Engineer: A phenylalanine on one helix of our target, the autoinducer 2-degrading protein LsrG, touches both chains of an antibody Fv.

The target is: MYVVTVTFDVKGAFYDAFLRLVKKNASLSKEETGCRQFDVCTDNANNQVFLYEKYDSRQAFEHHLVTAHFFSFEQACIGKLDNKKVQCFEEIWPLQEE

The starting Fv is: VH: EVQLVQSGAEVKKPGSSVKVSCKASGGTFSKYAFSWVRQAPGQGLEWMGVILIDFDVTNYAQKFQGRVTITADESTSTAYMELSSLRSEDTAVYYCARTKSGEPWIVFGYWGQGTLVTVSS VL: NFMLTQPHSVSESPGKTVTISCTRSSGWIGTGFVQWYQQRPGSAPTTVIYENNKRPSGVPDRFSGSIDSSSNSASLTISGLKTEDEADYYCQSYDYSVISPVFGGGTKLTVL

Analyst: That is target Phe71, close to another much-contacted residue, Val66. Every structure and outcome here is predicted by computation, and no binding has been measured. Numbering runs sequentially along each chain. Binder residues are marked heavy or light, and all others belong to the target.

Engineer: Each step builds on the best design so far. Does the variant with heavy Glu103→Ser and light Phe33→Gln bind less well than the start?

Analyst: Yes, far less well in the prediction. Heavy Glu103 lies against Thr67 and hydrogen-bonds to the Ala68 backbone, while light Phe33 covers Gln59, Glu62, His63 and Val66. The variant cannot be placed reliably, so its contacts are unknown, and neither replacement can be blamed alone.

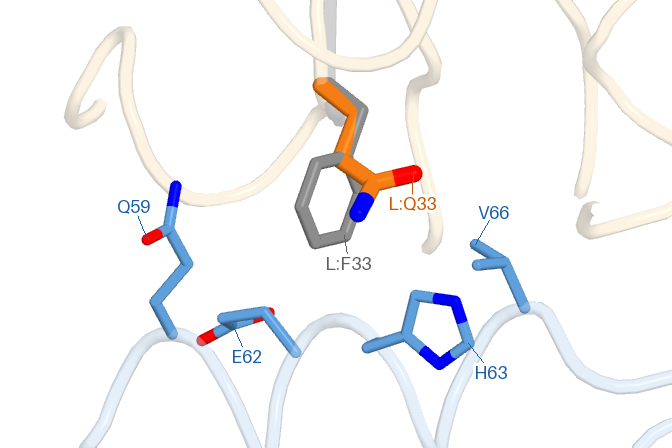
Light Phe33→Gln laid onto the earlier pose, with the old side chain gray, the new one orange, and target Gln59, Glu62, His63 and Val66 blue. The close-ups each come from a single predicted structure, whose polar contacts are dashed; the text counts only contacts that most of the models share.

Engineer: How does light Ile99→Arg look for binding?

Analyst: Promising: predicted binding improves greatly, and it is carried forward. In CDR-L3, isoleucine only touches Phe71. Arginine keeps that contact, forms a salt bridge with Glu74, and hydrogen-bonds to Gln75 and the Phe71 backbone. The heavy Thr58 backbone also bonds to Gln75. A long stem with a charged tip seems to suit this ring with polar neighbours.

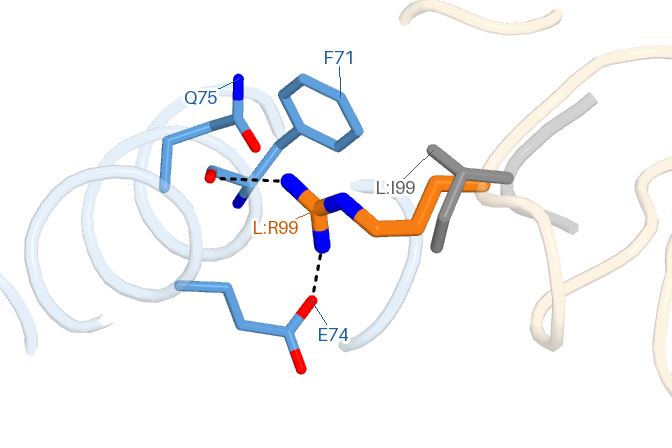
Light Ile99→Arg beside target Phe71, Glu74 and Gln75.

Engineer: Do light Thr31→His and light Glu51→Asn together reduce the hold on the target?

Analyst: Yes, the modelled hold is reduced, so the pair is dropped. Light His31 hydrogen-bonds to Arg58 and Glu62, where threonine rests on Glu62, and light 51 goes from grazing His63 to grazing Gln59. But light Trp28 leaves Arg58, and heavy Trp105 loses its packing and backbone hydrogen bond with Val66, which may outweigh the gains.

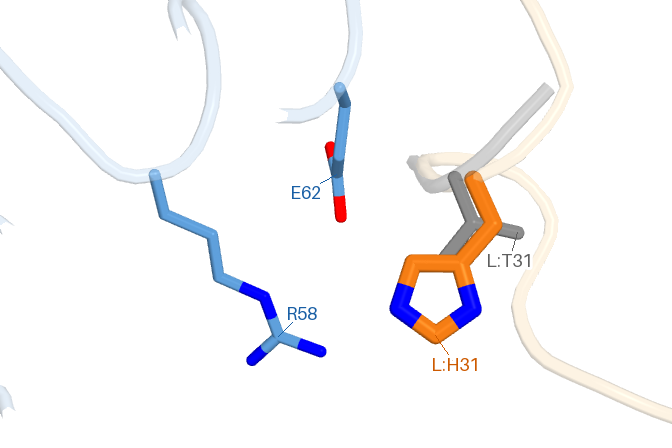
Light Thr31→His with target Arg58 and Glu62.

Engineer: Does the light Trp28→Asp variant bind more tightly than the best design so far?

Analyst: No, computed binding is essentially unchanged, and tryptophan stays. This CDR-L1 position trades packing against Arg58 for a salt bridge with it, apparently an even exchange.

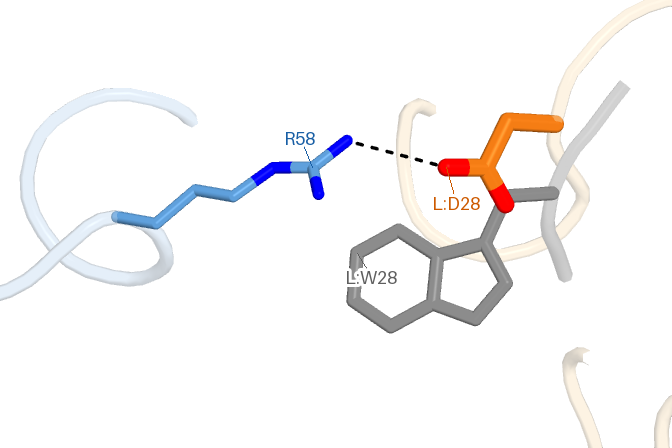
Light Trp28→Asp next to target Arg58.

Engineer: Does heavy Leu52→Ile reduce affinity?

Analyst: No, predicted affinity seems steady, and leucine stays. Either isomer in CDR-H2 sits against Ala68 and Phe71. Heavy Trp105 stops packing on Val66 but keeps its backbone bond, which suggests that this packing is dispensable.

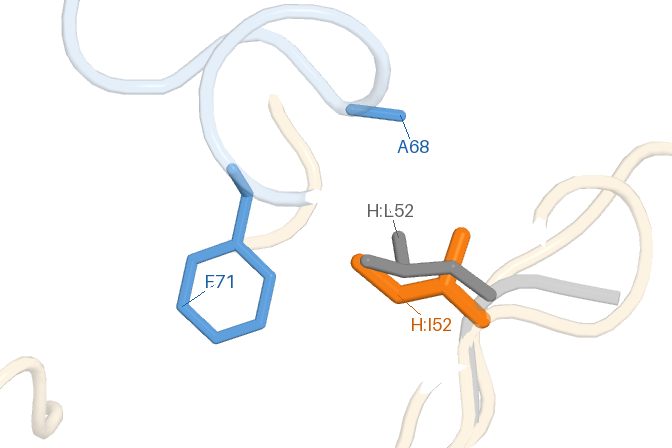
Heavy Leu52→Ile with target Ala68 and Phe71.

Engineer: Does the light Arg99→Lys variant bind less well than the best design so far?

Analyst: Yes, it is predicted to bind less well. Lysine preserves the Phe71 contact and the Glu74 salt bridge, but the hydrogen bonds to the Phe71 backbone and Gln75 go, including the one from heavy Thr58. Charge alone probably cannot stand in for arginine's broad, hydrogen-bonding tip.

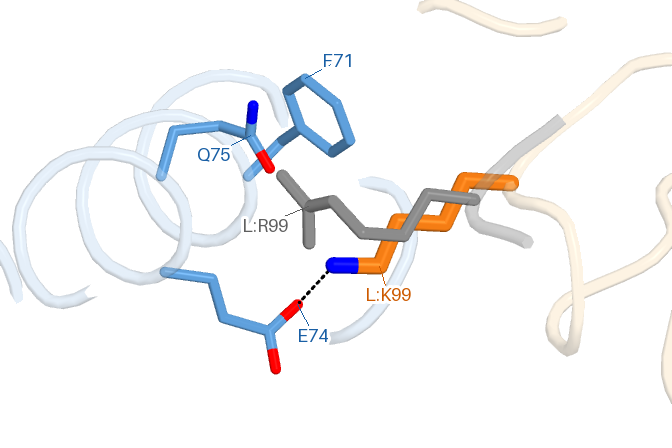
Light Arg99→Lys near target Phe71, Glu74 and Gln75.

Engineer: How do heavy Trp105→Phe and heavy Ile106→Met look together?

Analyst: Poor; modelled binding deteriorates sharply. In CDR-H3, heavy Phe105 still meets Phe71 but lacks tryptophan's packing and backbone bond with Val66. Heavy Ile106 also rests on Val66, whereas methionine finds no lasting contact. Letting go of that valine is a likely cause, though the replacements cannot be judged separately.

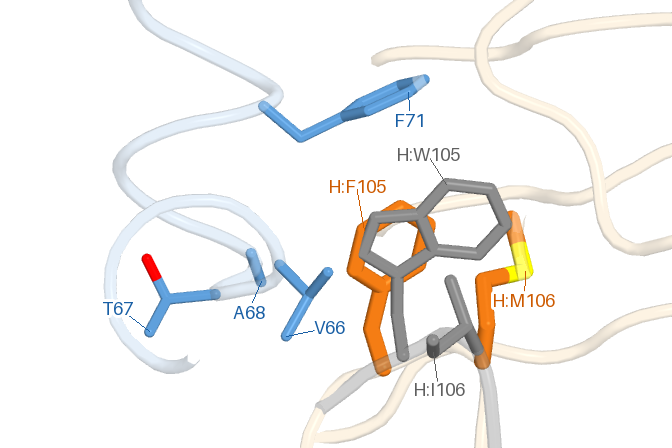
Heavy Trp105→Phe and heavy Ile106→Met with target Val66, Thr67, Ala68 and Phe71.

Engineer: Does heavy Pro104→Trp loosen the binder's hold?

Analyst: Yes, the predicted hold is much reduced. Tryptophan touches His63 and Val66 as proline does, and heavy Glu103 gains a backbone-to-backbone bond with Ala68. However, heavy Trp105 loses its backbone bond and packing with Val66, so the bulky ring may be displacing its neighbour.

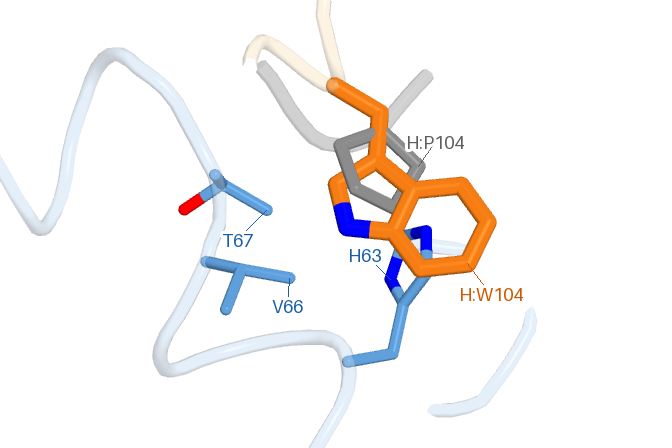
Heavy Pro104→Trp beside target His63, Val66 and Thr67.

Engineer: Does light Arg99→Leu give tighter binding than the best design so far?

Analyst: No; computed binding is far weaker, so arginine stays. Leucine retains only the packing on Phe71. The salt bridge and hydrogen bonds vanish, as does the link from heavy Thr58 to Gln75. Like isoleucine, it has nothing to offer the polar groups here.

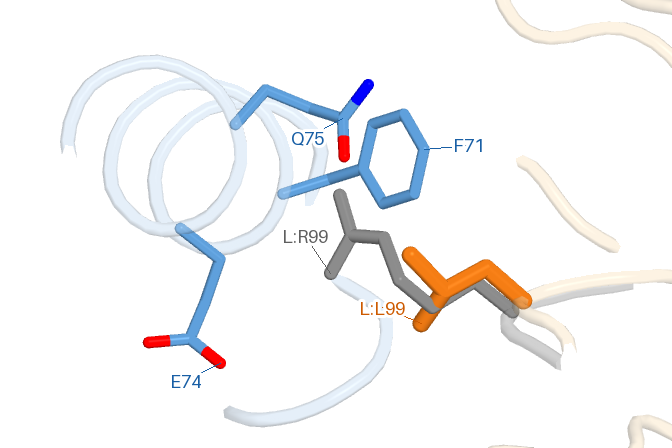
Light Arg99→Leu with target Phe71, Glu74 and Gln75.

Engineer: Does heavy Ile106→Tyr reduce affinity for the target?

Analyst: Yes, predicted affinity falls steeply. Isoleucine nestles against Val66, and the tyrosine variant has no dependable bound arrangement. The ring may be too large, but there are no contacts to confirm that.

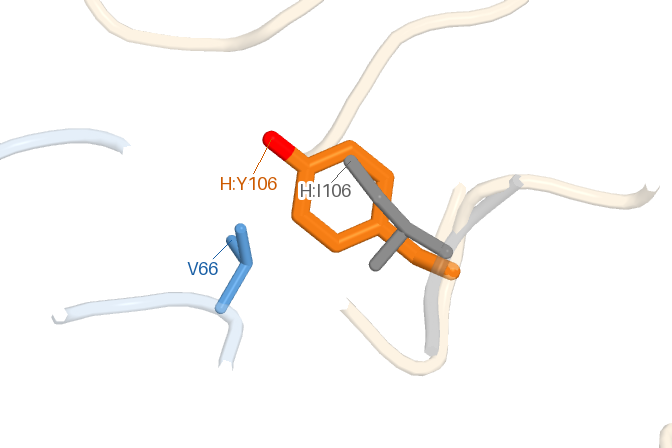
Heavy Ile106→Tyr laid onto the earlier pose, beside target Val66.

Engineer: Does the heavy Phe55→Leu variant bind less well?

Analyst: Yes, less well as modelled. The CDR-H2 ring spans Leu28, Ala68, His69 and Ser72, while leucine reaches only Ala68 and Ser72. Light Tyr96 also shifts from Leu65 and Val66 to Glu74, and heavy Thr58 loses its Gln75 bond, so the cost may be spread across the interface.

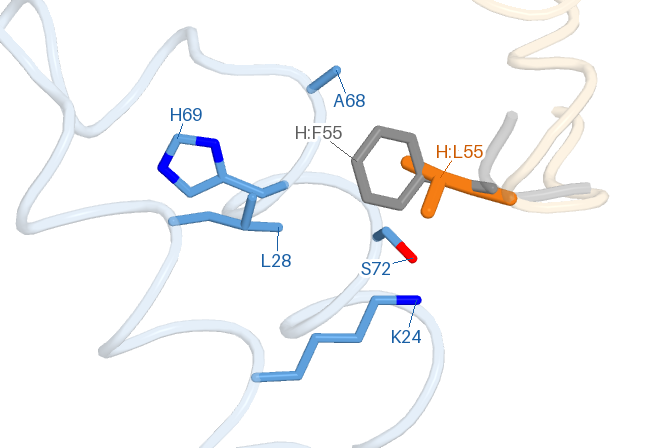
Heavy Phe55→Leu among target Lys24, Leu28, Ala68, His69 and Ser72.

Engineer: How does heavy Pro104→Ile look for binding?

Analyst: Promising: predicted binding improves, making this the best design so far. Isoleucine keeps His63 and Val66 and adds Thr67, while heavy Glu103 gains the backbone-to-backbone bond with Ala68. Heavy Trp105 loses its Val66 packing but retains the backbone bond, which may be why isoleucine helps where tryptophan hurts.

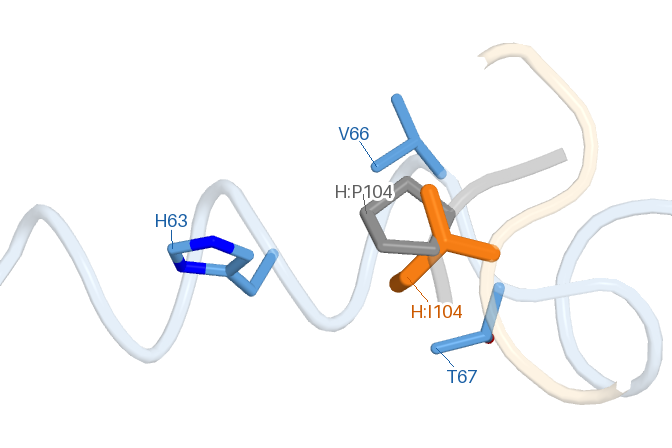
Heavy Pro104→Ile beside target His63, Val66 and Thr67.

Engineer: Does light Phe33→His weaken the hold?

Analyst: No, the computed hold is about the same, and phenylalanine stays. Histidine gives up Gln59, Glu62 and Val66 but touches and hydrogen-bonds to His63. Heavy Glu103 also bonds to His63 and light Trp28 reaches Glu62, plausibly making up for the lost packing.

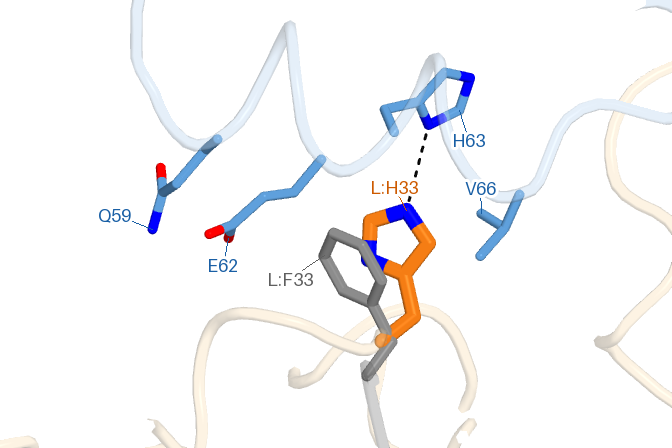
Light Phe33→His with target Gln59, Glu62, His63 and Val66.

Engineer: Does the heavy Phe55→Asp variant bind more tightly than the best design so far?

Analyst: No, predicted binding is essentially unchanged, so it is not kept. Aspartate leaves Leu28, Ala68 and His69, but forms a salt bridge with Lys24 and a hydrogen bond with Ser72. Those polar contacts seem to compensate for the missing ring in a way leucine cannot.

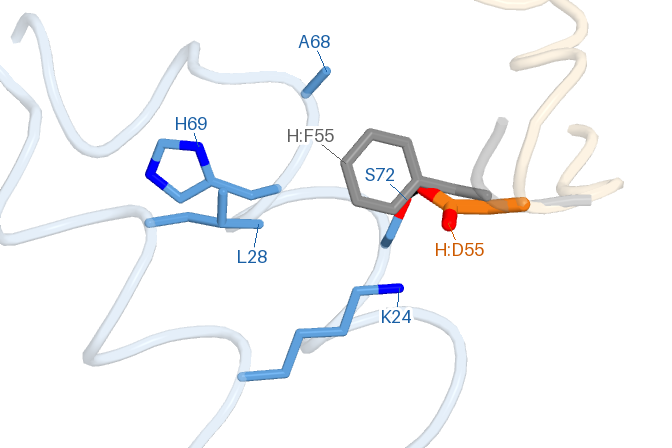
Heavy Phe55→Asp among target Lys24, Leu28, Ala68, His69 and Ser72.

Engineer: Does heavy Asn59→Gln lower affinity?

Analyst: No, modelled affinity seems steady, and asparagine remains. Both amides lie against Phe71, and the extra length finds no new partner.

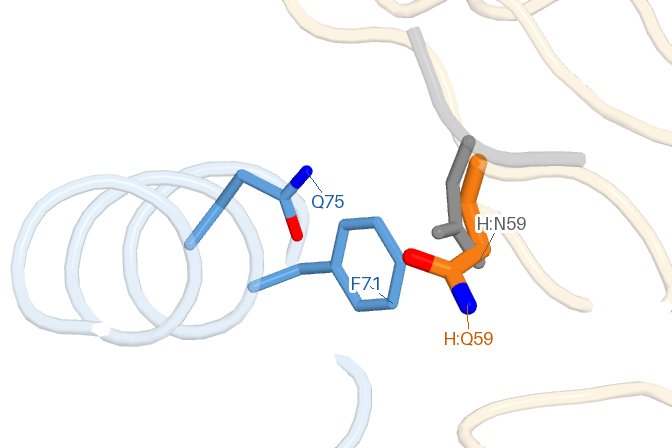
Heavy Asn59→Gln near target Phe71 and Gln75.

Engineer: Does the light Trp28→Met variant bind less well?

Analyst: No, it is expected to bind just as well, though it is not carried forward. Methionine only brushes Arg58, where tryptophan packs against it, and light Arg99 picks up packing on Glu74. Together with the aspartate result, that suggests a tolerant position.

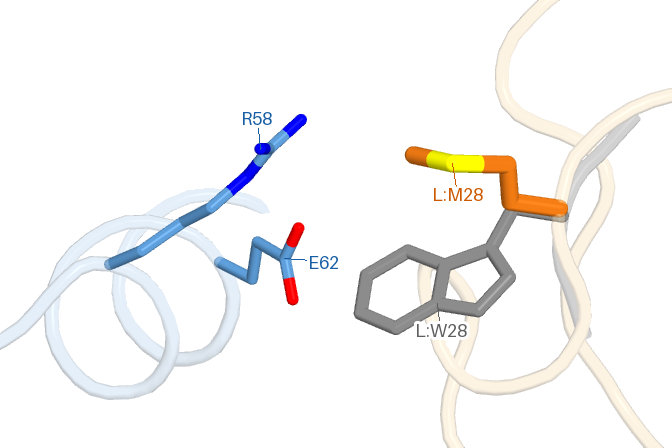
Light Trp28→Met with target Arg58 and Glu62.

Engineer: How do heavy Gly102→Ser and light Tyr96→Arg look together?

Analyst: Promising: computed binding improves, and both are kept. Heavy 102 only skims Ala68 either way. Light Arg96 keeps tyrosine's Leu65 contact and adds a salt bridge with Glu74, despite the like charge of nearby Lys84. Light Arg99 also gains packing on Glu74 and Gln75. The bridge is a plausible explanation, but neither replacement is tested alone.

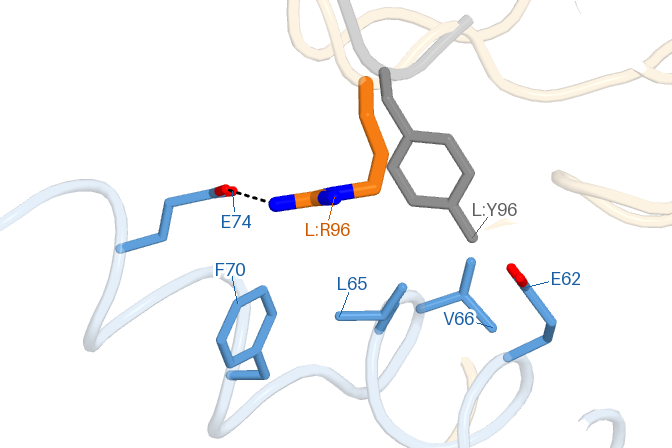
Light Tyr96→Arg with target Glu62, Leu65, Val66, Phe70 and Glu74.

Engineer: Which design is best overall?

Analyst: The one combining heavy Gly102→Ser, heavy Pro104→Ile, light Tyr96→Arg and light Ile99→Arg. It is predicted to bind far better than the start, with a confidently modelled interface.

Its sequence is: VH: EVQLVQSGAEVKKPGSSVKVSCKASGGTFSKYAFSWVRQAPGQGLEWMGVILIDFDVTNYAQKFQGRVTITADESTSTAYMELSSLRSEDTAVYYCARTKSSEIWIVFGYWGQGTLVTVSS VL: NFMLTQPHSVSESPGKTVTISCTRSSGWIGTGFVQWYQQRPGSAPTTVIYENNKRPSGVPDRFSGSIDSSSNSASLTISGLKTEDEADYYCQSYDRSVRSPVFGGGTKLTVL

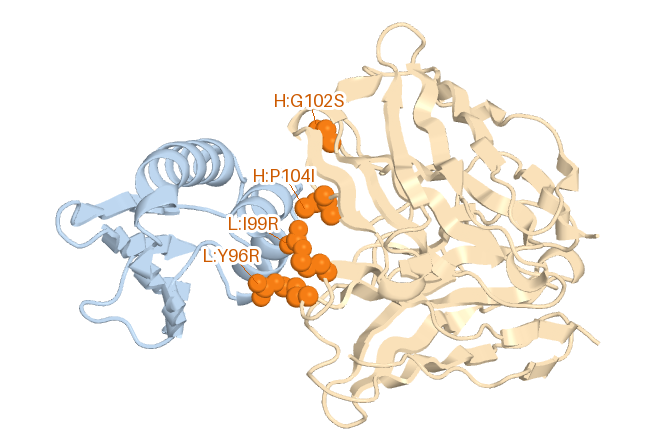
The final complex, with the target pale blue, the binder pale orange, and side chains that differ from the start as orange spheres.

Engineer: So what does this target want from a binder?

Analyst: The predictions favor largely hydrophobic cover over Val66 and Phe71, with positive charge beside Glu74. The clearest preference is arginine at light 99, where lysine falls short and nonpolar side chains fall much further. Arginine at light 96 is favored too, at least alongside heavy Ser102.

In CDR-H3 they favor heavy Ile104, Trp105 and Ile106, with the loop's backbone bonded to Val66 and Ala68. Heavy 55 can take either a broad aromatic ring or an aspartate that reaches Lys24, and light 33 either phenylalanine or histidine. Light 28 looks permissive, while heavy 52 and 59 accept close relatives.

They disfavor large aromatics at heavy 104 and 106, leucine at heavy 55, and changing heavy Glu103 and light Phe33 together to serine and glutamine. Finally, protect the backbone bond between heavy Trp105 and Val66: every variant seen to lose it is predicted to bind worse, even when it gains hydrogen bonds elsewhere.